# Designing a minibinder against the catalytic subunit of molybdopterin synthase

Let's begin with a tryptophan. It sits on a strand of our target, the catalytic subunit of bacterial molybdopterin synthase, and offers its broad ring to a 63-residue minibinder.

Here is the target: MILVDITDSVLDPLIALGHCCADSHGAADLFIGRVRNLNEGRPVTAVSYDLHPVLCRNIFEKISQEALEQWGEHIHVFLAHRQGRLDVGEASVIAAVSSPHRAHSFEACRYLVEQMKVRAPIWKQEHYVDGDSEWIKGHVLRNPA

And here is the starting binder: RRIFKVEFDGDFNREEVFAAIDRIFEENGLTENSIVEAAEFYEEDGKWVLEIVVGDDVFEIRR

Co-folded model of the target and the binder:
């Protein structure tokens, strides 16, 4: 059972855990990526994220289907990314998996996060105390040469 | 599977990249049910390239 989202709303870990729940599932695992107050030694006040919603949702769905293929079609998978301006401490991404036993929850949840970072094009801009960065391609770089 | 490429010169912005994605989806009948394996944005020969890899099948809608 898969739930994926690209949203400009606050991400709620309780929604992820509510989806990642079944009577036969003794384990759930949750990953939260948050905006930090420091980047490369510079104080940060916020980060802006920009994602194409339809494209990235389709990619998140594919990654989630691959997790079901690898760890069982019975697992529950949640993968969501927030877009827009996020203050320090706000969650930019939540990934969650529930499964009968803990090993598959750990492995599948890690897969969701690592695959998202390499396959989904996500732009970010750091808002430093002393000035903004340029928009940075935070995830996908393919070097053809 | 199908691969779509769009090239961008040095005077483009993210909104132009997003508009190109929208056009690819519209012109090729792609929807929220389409399989997209990856989308990459990379530099090649002084130009930026958006490359989208789309599968042949569609997802079954199960929630």
């Amino acid at each position: 059972m898969i739930l994926v989202d690209i949203t400009d709303s606050v991400l709620d870990p309780l929604i992820a855990l509510g989806h990642c729940c079944a009577d036969s599932h003794g384990a759930a695992d949750l990953f939260i990526g948050r905006v930090r107050n420091l980047n490369e030694g510079r104080p940060v006040t916020a980060v802006s994220y920009d994602l194409h919603p339809v494209l990235c949702r389709n990619i998140f769905e594919k990654i989630s289907q691959e997790a079901l293929e690898q760890w069982g079609e019975h697992i529950h998978v949640f993968l969501a990314h927030r877009q827009g301006r996020l203050d320090v401490g706000e969650a930019s991404v939540i990934a969650a998996v529930s499964s009968p036993h803990r090993a598959h929850s750990f492995e599948a949840c890690r897969y969701l996060v690592e695959q998202m970072k390499v396959r989904a094009p996500i732009w970010k801009q750091e808002h430093y105390v002393d000035g903004d960065s340029e928009w940075i391609k935070g995830h996908v770089l393919r070097n053809p040469a | 599977r199908r691969i779509f490429k769009v090239e961008f010169d040095g005077d483009f912005n993210r909104e132009e990249v997003f508009a190109a994605i929208d056009r690819i989806f519209e012109e090729n009948g792609l929807t929220e049910n389409s399989i997209v394996e990856a989308a990459e944005f990379y530099e090649e020969d002084g130009k930026w390239v958006l490359e989208i890899v789309v599968g042949d099948d569609v997802f079954e809608i199960r929630r």

Every structure and outcome we discuss is a model prediction, and experiments might tell a different story.

That tryptophan is the target's Trp123, and the binder meets it with Arg14, Val17 and Phe18 from its first helix and Phe41 from its second strand. Nearby, a target helix presents Val54, Leu55 and Asn58, while the target's Arg119 hydrogen-bonds to that second strand. Each round makes substitutions in the current lead, the best binder so far.

## 1. Isoleucine 21 to proline

The binder's Ile21, in the first helix, rests against the target's His52 and Leu55. The model suggests that proline leaves affinity lower than before. Proline still reaches both residues, but the binder shifts: it gains some contacts around Trp123, while its Phe25 and Thr31 lose their hold on the target helix. Proline lacks a backbone NH, so it probably distorts the binder's helix.

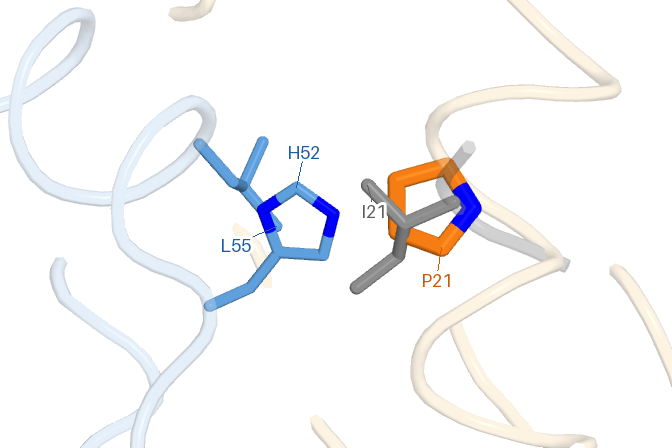
Isoleucine 21 to proline beside target His52 and Leu55, with the old side chain gray, the new one orange and target residues blue. Each close-up shows one of several predicted models, with close polar atoms joined by dashes; the text counts only contacts that most of the models share.

## 2. Serine 34 to arginine

Ser34, in a binder loop, shares a backbone hydrogen bond with the target's Asn58. The arginine variant's predicted affinity comes out far behind the current lead's. The model cannot place it reliably on the target. Perhaps this loop has no room for a long, charged side chain.

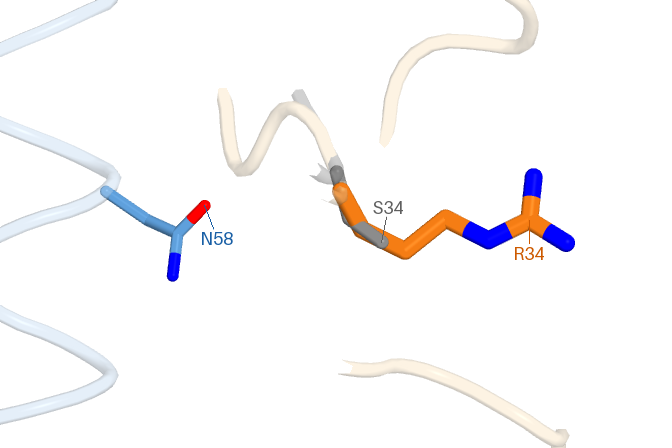
Serine 34 to arginine, with target Asn58.

## 3. Glutamate 51 to proline

On the binder's third strand, Glu51 forms a salt bridge with the target's Arg142. What proline does to predicted binding is reduce it sharply. No dependable complex emerges. Proline removes the charge and probably disrupts the binder's sheet too, and we cannot separate those effects.

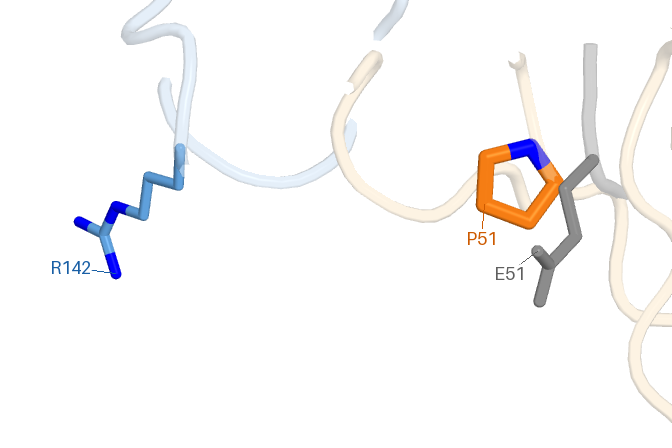
Glutamate 51 to proline, with target Arg142.

## 4. Valine 36 to methionine

The binder's loop residue Val36 nestles against the target's Leu55, Asn58 and Ile59. The model suggests that methionine leaves affinity lower. It no longer reaches Ile59, and the binder's Ile52 parts from Leu55. A compact, branched side chain seems to fit this spot better than a long one.

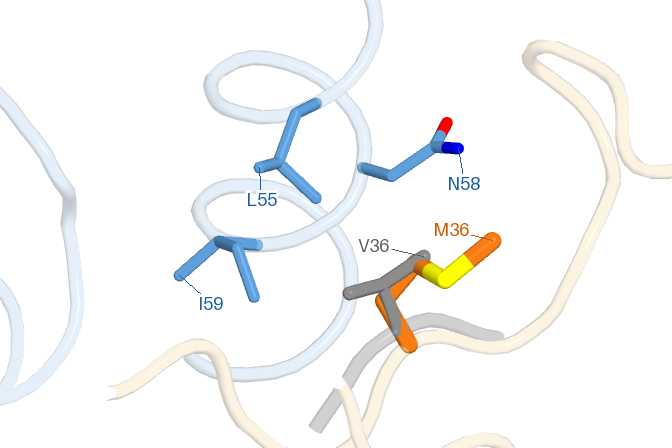
Valine 36 to methionine, with target Leu55, Asn58 and Ile59.

## 5. Arginine 14 to tyrosine, isoleucine 21 to arginine, glutamate 51 to aspartate

The binder's Arg14 forms a salt bridge with the target's Asp50 and lies against Trp123 and Trp135. Ile21 covers the target's His52 and Leu55, and Glu51 pairs with its Arg142. In predicted affinity, this variant comes out far behind, and its placement is uncertain. Removing a positive charge near Asp50, pushing one against Leu55 and shortening an acid could each contribute.

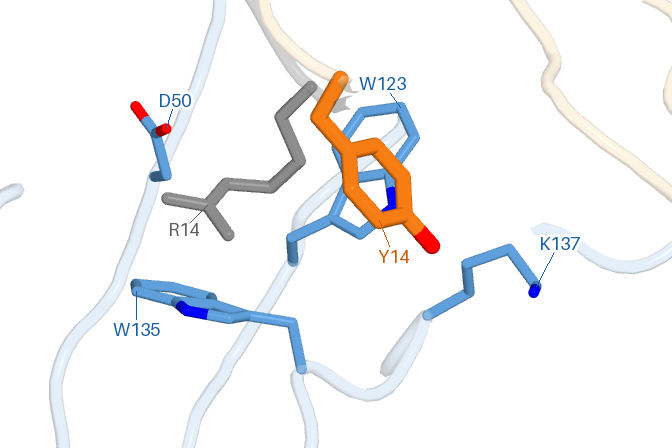
Arginine 14 to tyrosine, with the variant laid onto the earlier design's pose, near target Asp50, Trp123, Trp135 and Lys137.

## 6. Arginine 14 to proline

Now the binder's Arg14 changes alone, at its post between the target's Asp50 and the two tryptophans. Proline greatly reduces predicted binding. The model finds no convincing arrangement. Proline has neither the charge to pair with Asp50 nor the reach of arginine, which probably matters, though it may also disturb the helix.

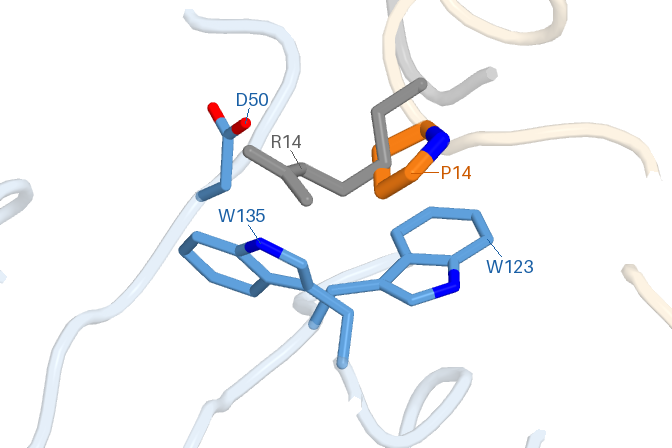
Arginine 14 to proline, with target Asp50, Trp123 and Trp135.

## 7. Phenylalanine 25 to methionine

Further along the binder's helix, Phe25 leans on the target's Val54 and Leu55. The model suggests that methionine leaves affinity about where it was. It keeps Val54 and lets go of Leu55, while the binder's Glu37 picks up the target's Lys62 and its Phe18 loses His52. Another hydrophobic side chain can apparently serve here. We keep phenylalanine.

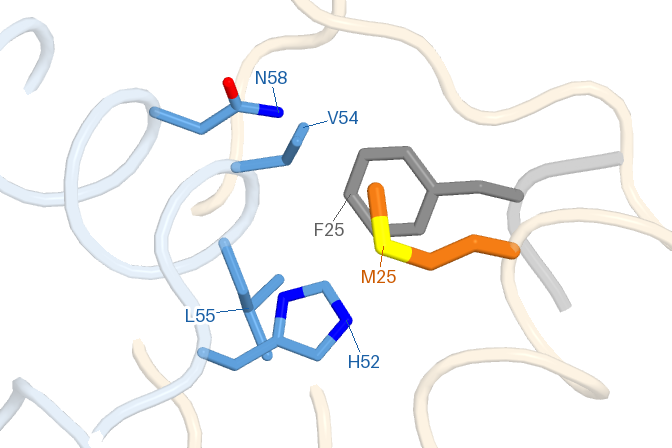
Phenylalanine 25 to methionine, with target His52, Val54, Leu55 and Asn58.

## 8. Alanine 39 to methionine

Ala39, on the binder's second strand, touches the target's Leu55 and Pro121 and pairs backbone to backbone with Arg119. The methionine variant's computed affinity comes out behind. The side-chain contacts survive, but the backbone hydrogen bond goes, as does the contact between binder Ile52 and Leu55. The extra bulk likely pries the strand away.

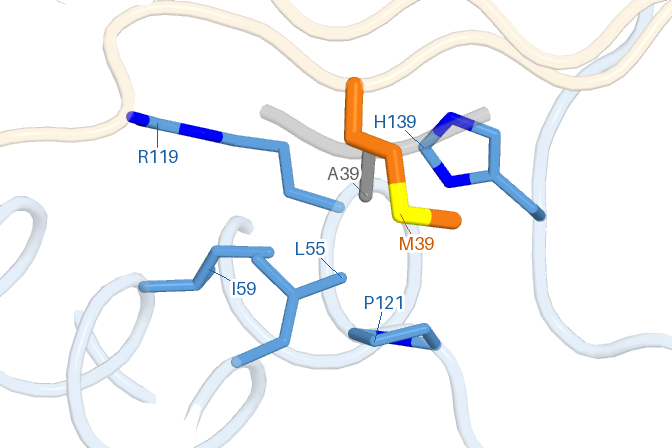
Alanine 39 to methionine, with target Leu55, Ile59, Arg119, Pro121 and His139.

## 9. Isoleucine 52 to glutamate

The binder's Ile52 reaches from the third strand to the target's Leu55. Glutamate reduces predicted binding by a wide margin. The model settles on no trustworthy complex. Burying a carboxylate among hydrophobic side chains is costly, and it may unsettle the binder's own core as well.

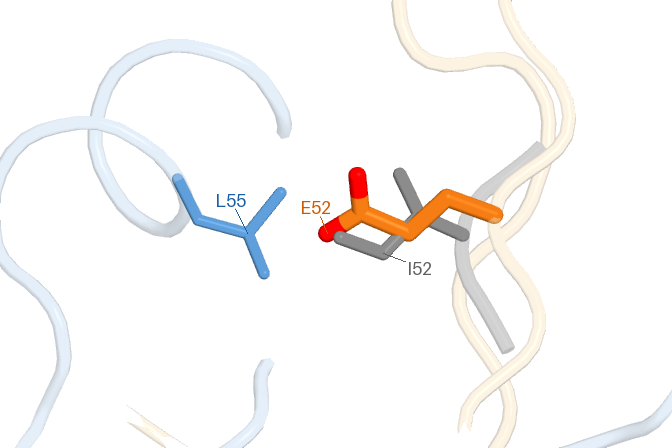
Isoleucine 52 to glutamate, with target Leu55.

## 10. Phenylalanine 25 to tyrosine, threonine 31 to aspartate, serine 34 to threonine

The binder's Phe25 lies on the target's Val54 and Leu55, while loop residues Thr31 and Ser34 each share a backbone hydrogen bond with Asn58. The model suggests that these substitutions leave affinity far higher than before, and all three enter the current lead.

Tyr25 keeps the hydrophobic contacts and adds a hydrogen bond to Asn58. Asp31 retains its backbone bond, and Thr34 only brushes Asn58. The tyrosine hydroxyl is a tempting explanation, but the substitutions arrive together, so none can claim the credit.

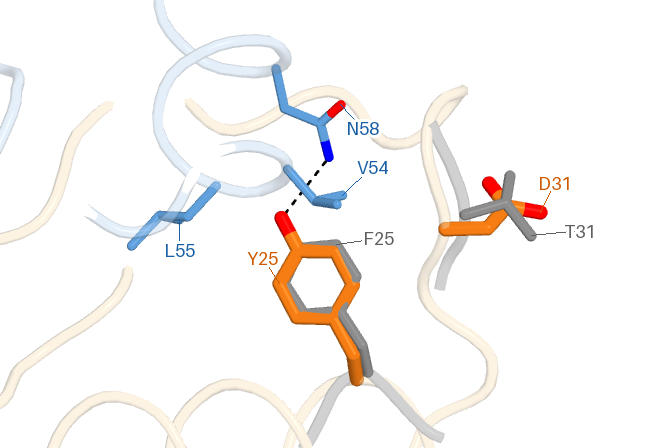
Phenylalanine 25 to tyrosine and threonine 31 to aspartate, with target Val54, Leu55 and Asn58.

## 11. Aspartate 22 to serine

From the binder's helix, Asp22 hydrogen-bonds to the target's His52. The serine variant comes out about even in predicted affinity. Serine makes that bond too, which suggests that a small polar group suffices without the charge. Aspartate stays.

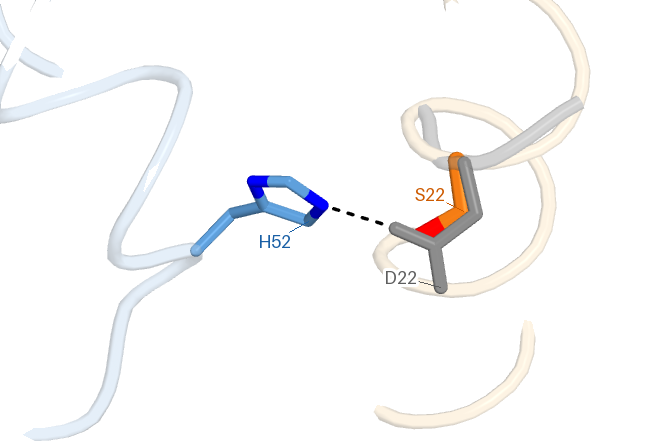
Aspartate 22 to serine, with target His52.

## 12. Glutamate 40 to tyrosine

In the current lead, Glu40 on the second strand touches the target's Val140, Leu141 and Arg142, making both a salt bridge and a hydrogen bond with that arginine. What tyrosine does to predicted binding is improve it, so we carry it forward. The ring gives up those polar bonds and lies against Val140 and Pro144. Covering nonpolar surface may be worth more here than a salt bridge that competes with water.

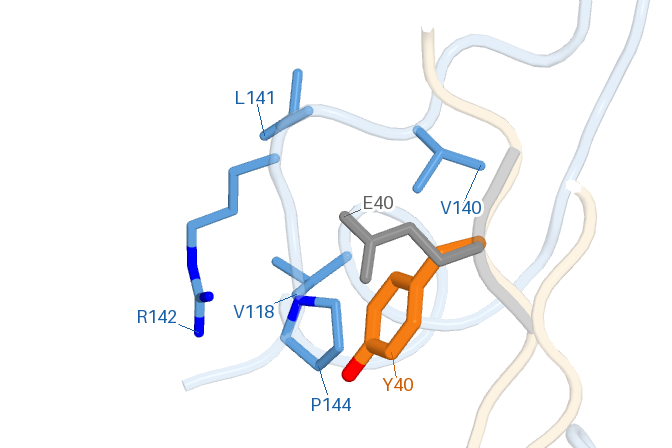
Glutamate 40 to tyrosine, with target Val118, Val140, Leu141, Arg142 and Pro144.

## 13. Aspartate 22 to leucine, tyrosine 40 to isoleucine, tryptophan 48 to glutamate

The binder's Asp22 bonds to the target's His52, and Tyr40 covers Val140 and Pro144. Trp48, on the third strand, has no consistent target contact at this stage. The model suggests that the combination leaves affinity much lower.

Leu22 merely grazes His52, Ile40 grazes His139 and Arg142, and Glu48 grazes Lys137. Some contacts appear elsewhere, but binder Ile52 loses Leu55. The missing hydrogen bond, the missing ring or a loosened binder fold could each be responsible.

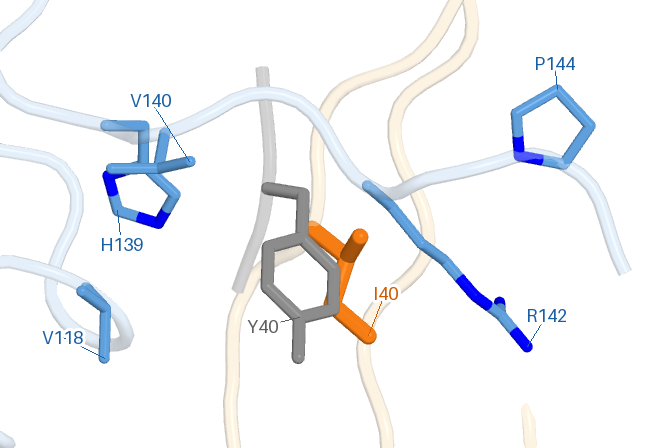
Tyrosine 40 to isoleucine, with target Val118, His139, Val140, Arg142 and Pro144.

## 14. Arginine 14 to lysine

We return to the binder's Arg14, paired with the target's Asp50 and resting on Trp123 and Trp135. The lysine variant's predicted affinity comes out roughly even. Lysine keeps the salt bridge and Trp123, though it misses Trp135. Taken with the tyrosine and proline variants, this points to a long, positive side chain as the useful feature. We keep arginine.

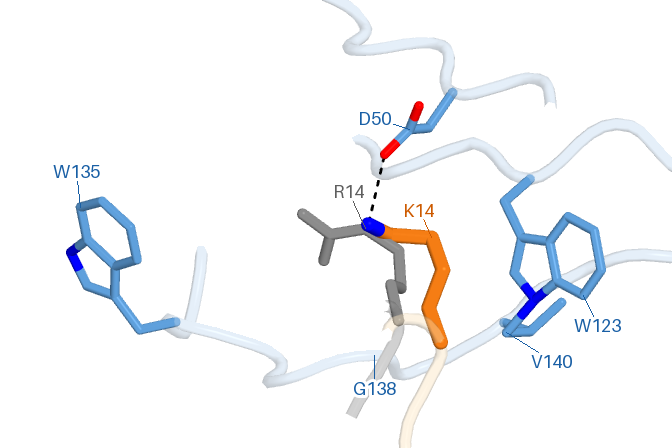
Arginine 14 to lysine, with target Asp50, Trp123, Trp135, Gly138 and Val140.

## 15. Phenylalanine 41 to tryptophan

Phe41, on the binder's second strand, sits against the target's Trp123. Tryptophan improves predicted binding and joins the current lead. It has the same partner, while the binder's Arg14 loses touch with Trp123. The larger ring may cover that surface more fully, although the contacts alone don't explain the gain.

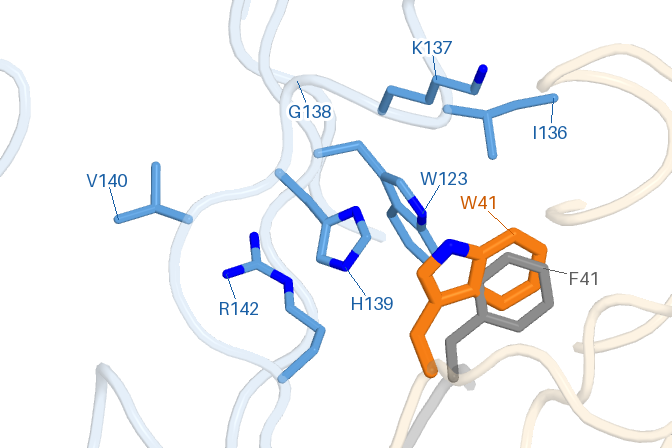
Phenylalanine 41 to tryptophan, with target Trp123 and the stretch from Ile136 to Val140, plus Arg142.

## 16. Phenylalanine 12 to histidine, aspartate 31 to glutamate, isoleucine 61 to threonine

All three sit in binder loops. Phe12 touches the target's Ile136, Asp31 has its backbone bond with Asn58, and Ile61 meets Gln65. The model suggests that this variant leaves affinity lower. Glu31 preserves its bond, but His12 and Thr61 make no lasting contact. Losing hydrophobic contacts at the edges is a plausible cause, though we cannot divide the blame.

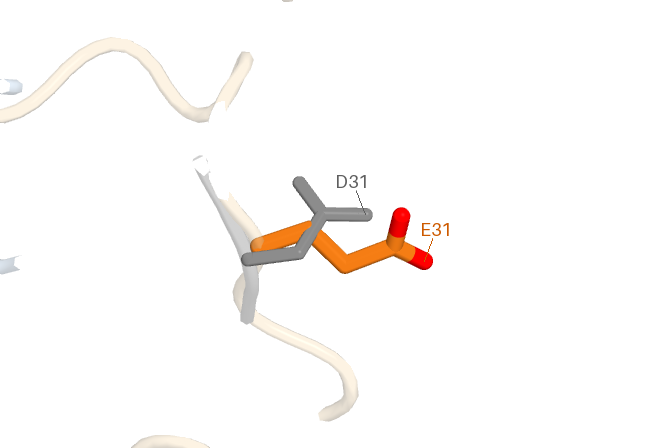
Aspartate 31 to glutamate, with no target residue close enough to be drawn.

## 17. Phenylalanine 12 to tyrosine

Here only the binder's Phe12 changes, beside the target's Ile136. The tyrosine variant comes out behind in computed affinity. It leaves Ile136 and just skims Trp123, which the binder's Arg14 touches again. Since histidine also loses Ile136, this spot seems to prefer a wholly nonpolar ring.

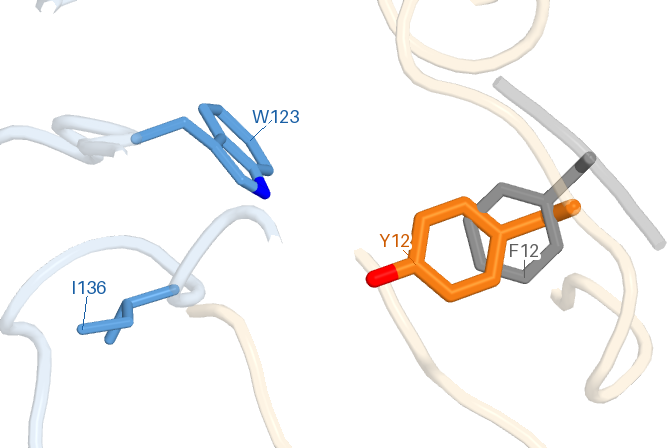
Phenylalanine 12 to tyrosine, with target Trp123 and Ile136.

## 18. Glutamate 32 to asparagine

Glu32, in a binder loop, makes only glancing contact with the target's Val54 and Asn58. What asparagine does to predicted binding is essentially nothing. Its contacts are equally faint, so the charge here probably matters little. Glutamate stays.

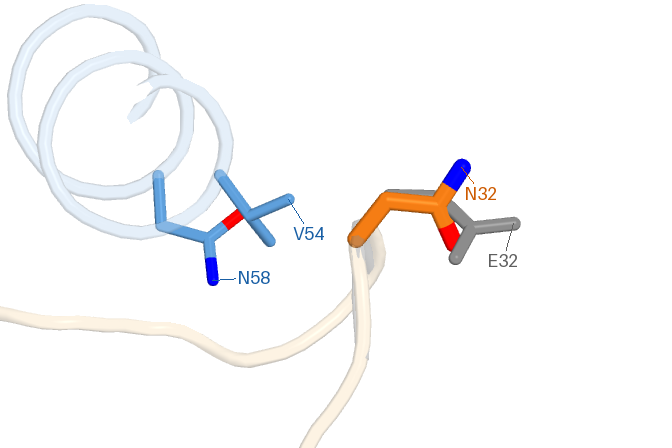
Glutamate 32 to asparagine, with target Val54 and Asn58.

## What this target wants

The best design overall comes from round 15 and carries Tyr25, Asp31, Thr34, Tyr40 and Trp41. It is predicted to bind far better than the starting binder, with a confidently modelled interface.

Here is its sequence: RRIFKVEFDGDFNREEVFAAIDRIYEENGLDENTIVEAAYWYEEDGKWVLEIVVGDDVFEIRR

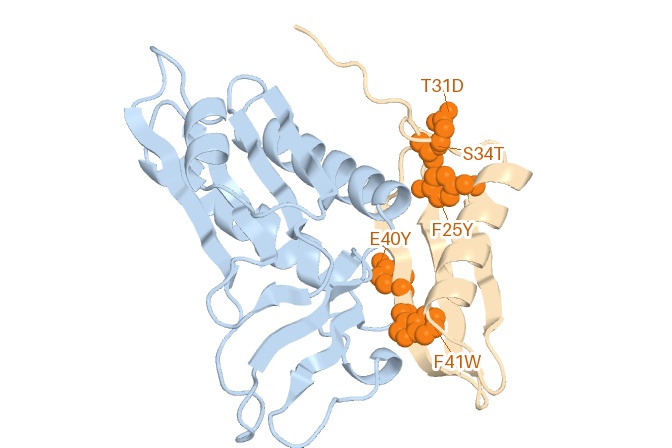
The whole final complex, with the target pale blue, the binder pale orange and the side chains that differ from the start as orange spheres.

The predictions favor a close hydrophobic fit around the target's Leu55, supplied by the binder's Ile21, Tyr25, Val36, Ala39 and Ile52. Position 36 does best compact, and position 39 small, apparently so that its backbone can pair with the target's Arg119. Tyrosine at 25, which also bonds to the target's Asn58, is favored in company with Asp31 and Thr34.

Around the target's Trp123, the binder keeps Val17 and Phe18, and the predictions favor tryptophan at 41. They also favor phenylalanine at 12 against the target's Ile136, and tyrosine at 40 along the target's tail, where it meets Ala145 in the final model. For polar partners, binder position 14 appears to need arginine or lysine facing Asp50, and position 22 does equally well with aspartate or serine facing His52.

What the predictions discourage is proline in the binder's helix or sheet, charge in the cluster around Leu55, long side chains at 34, 36 and 39, and polar rings at 12.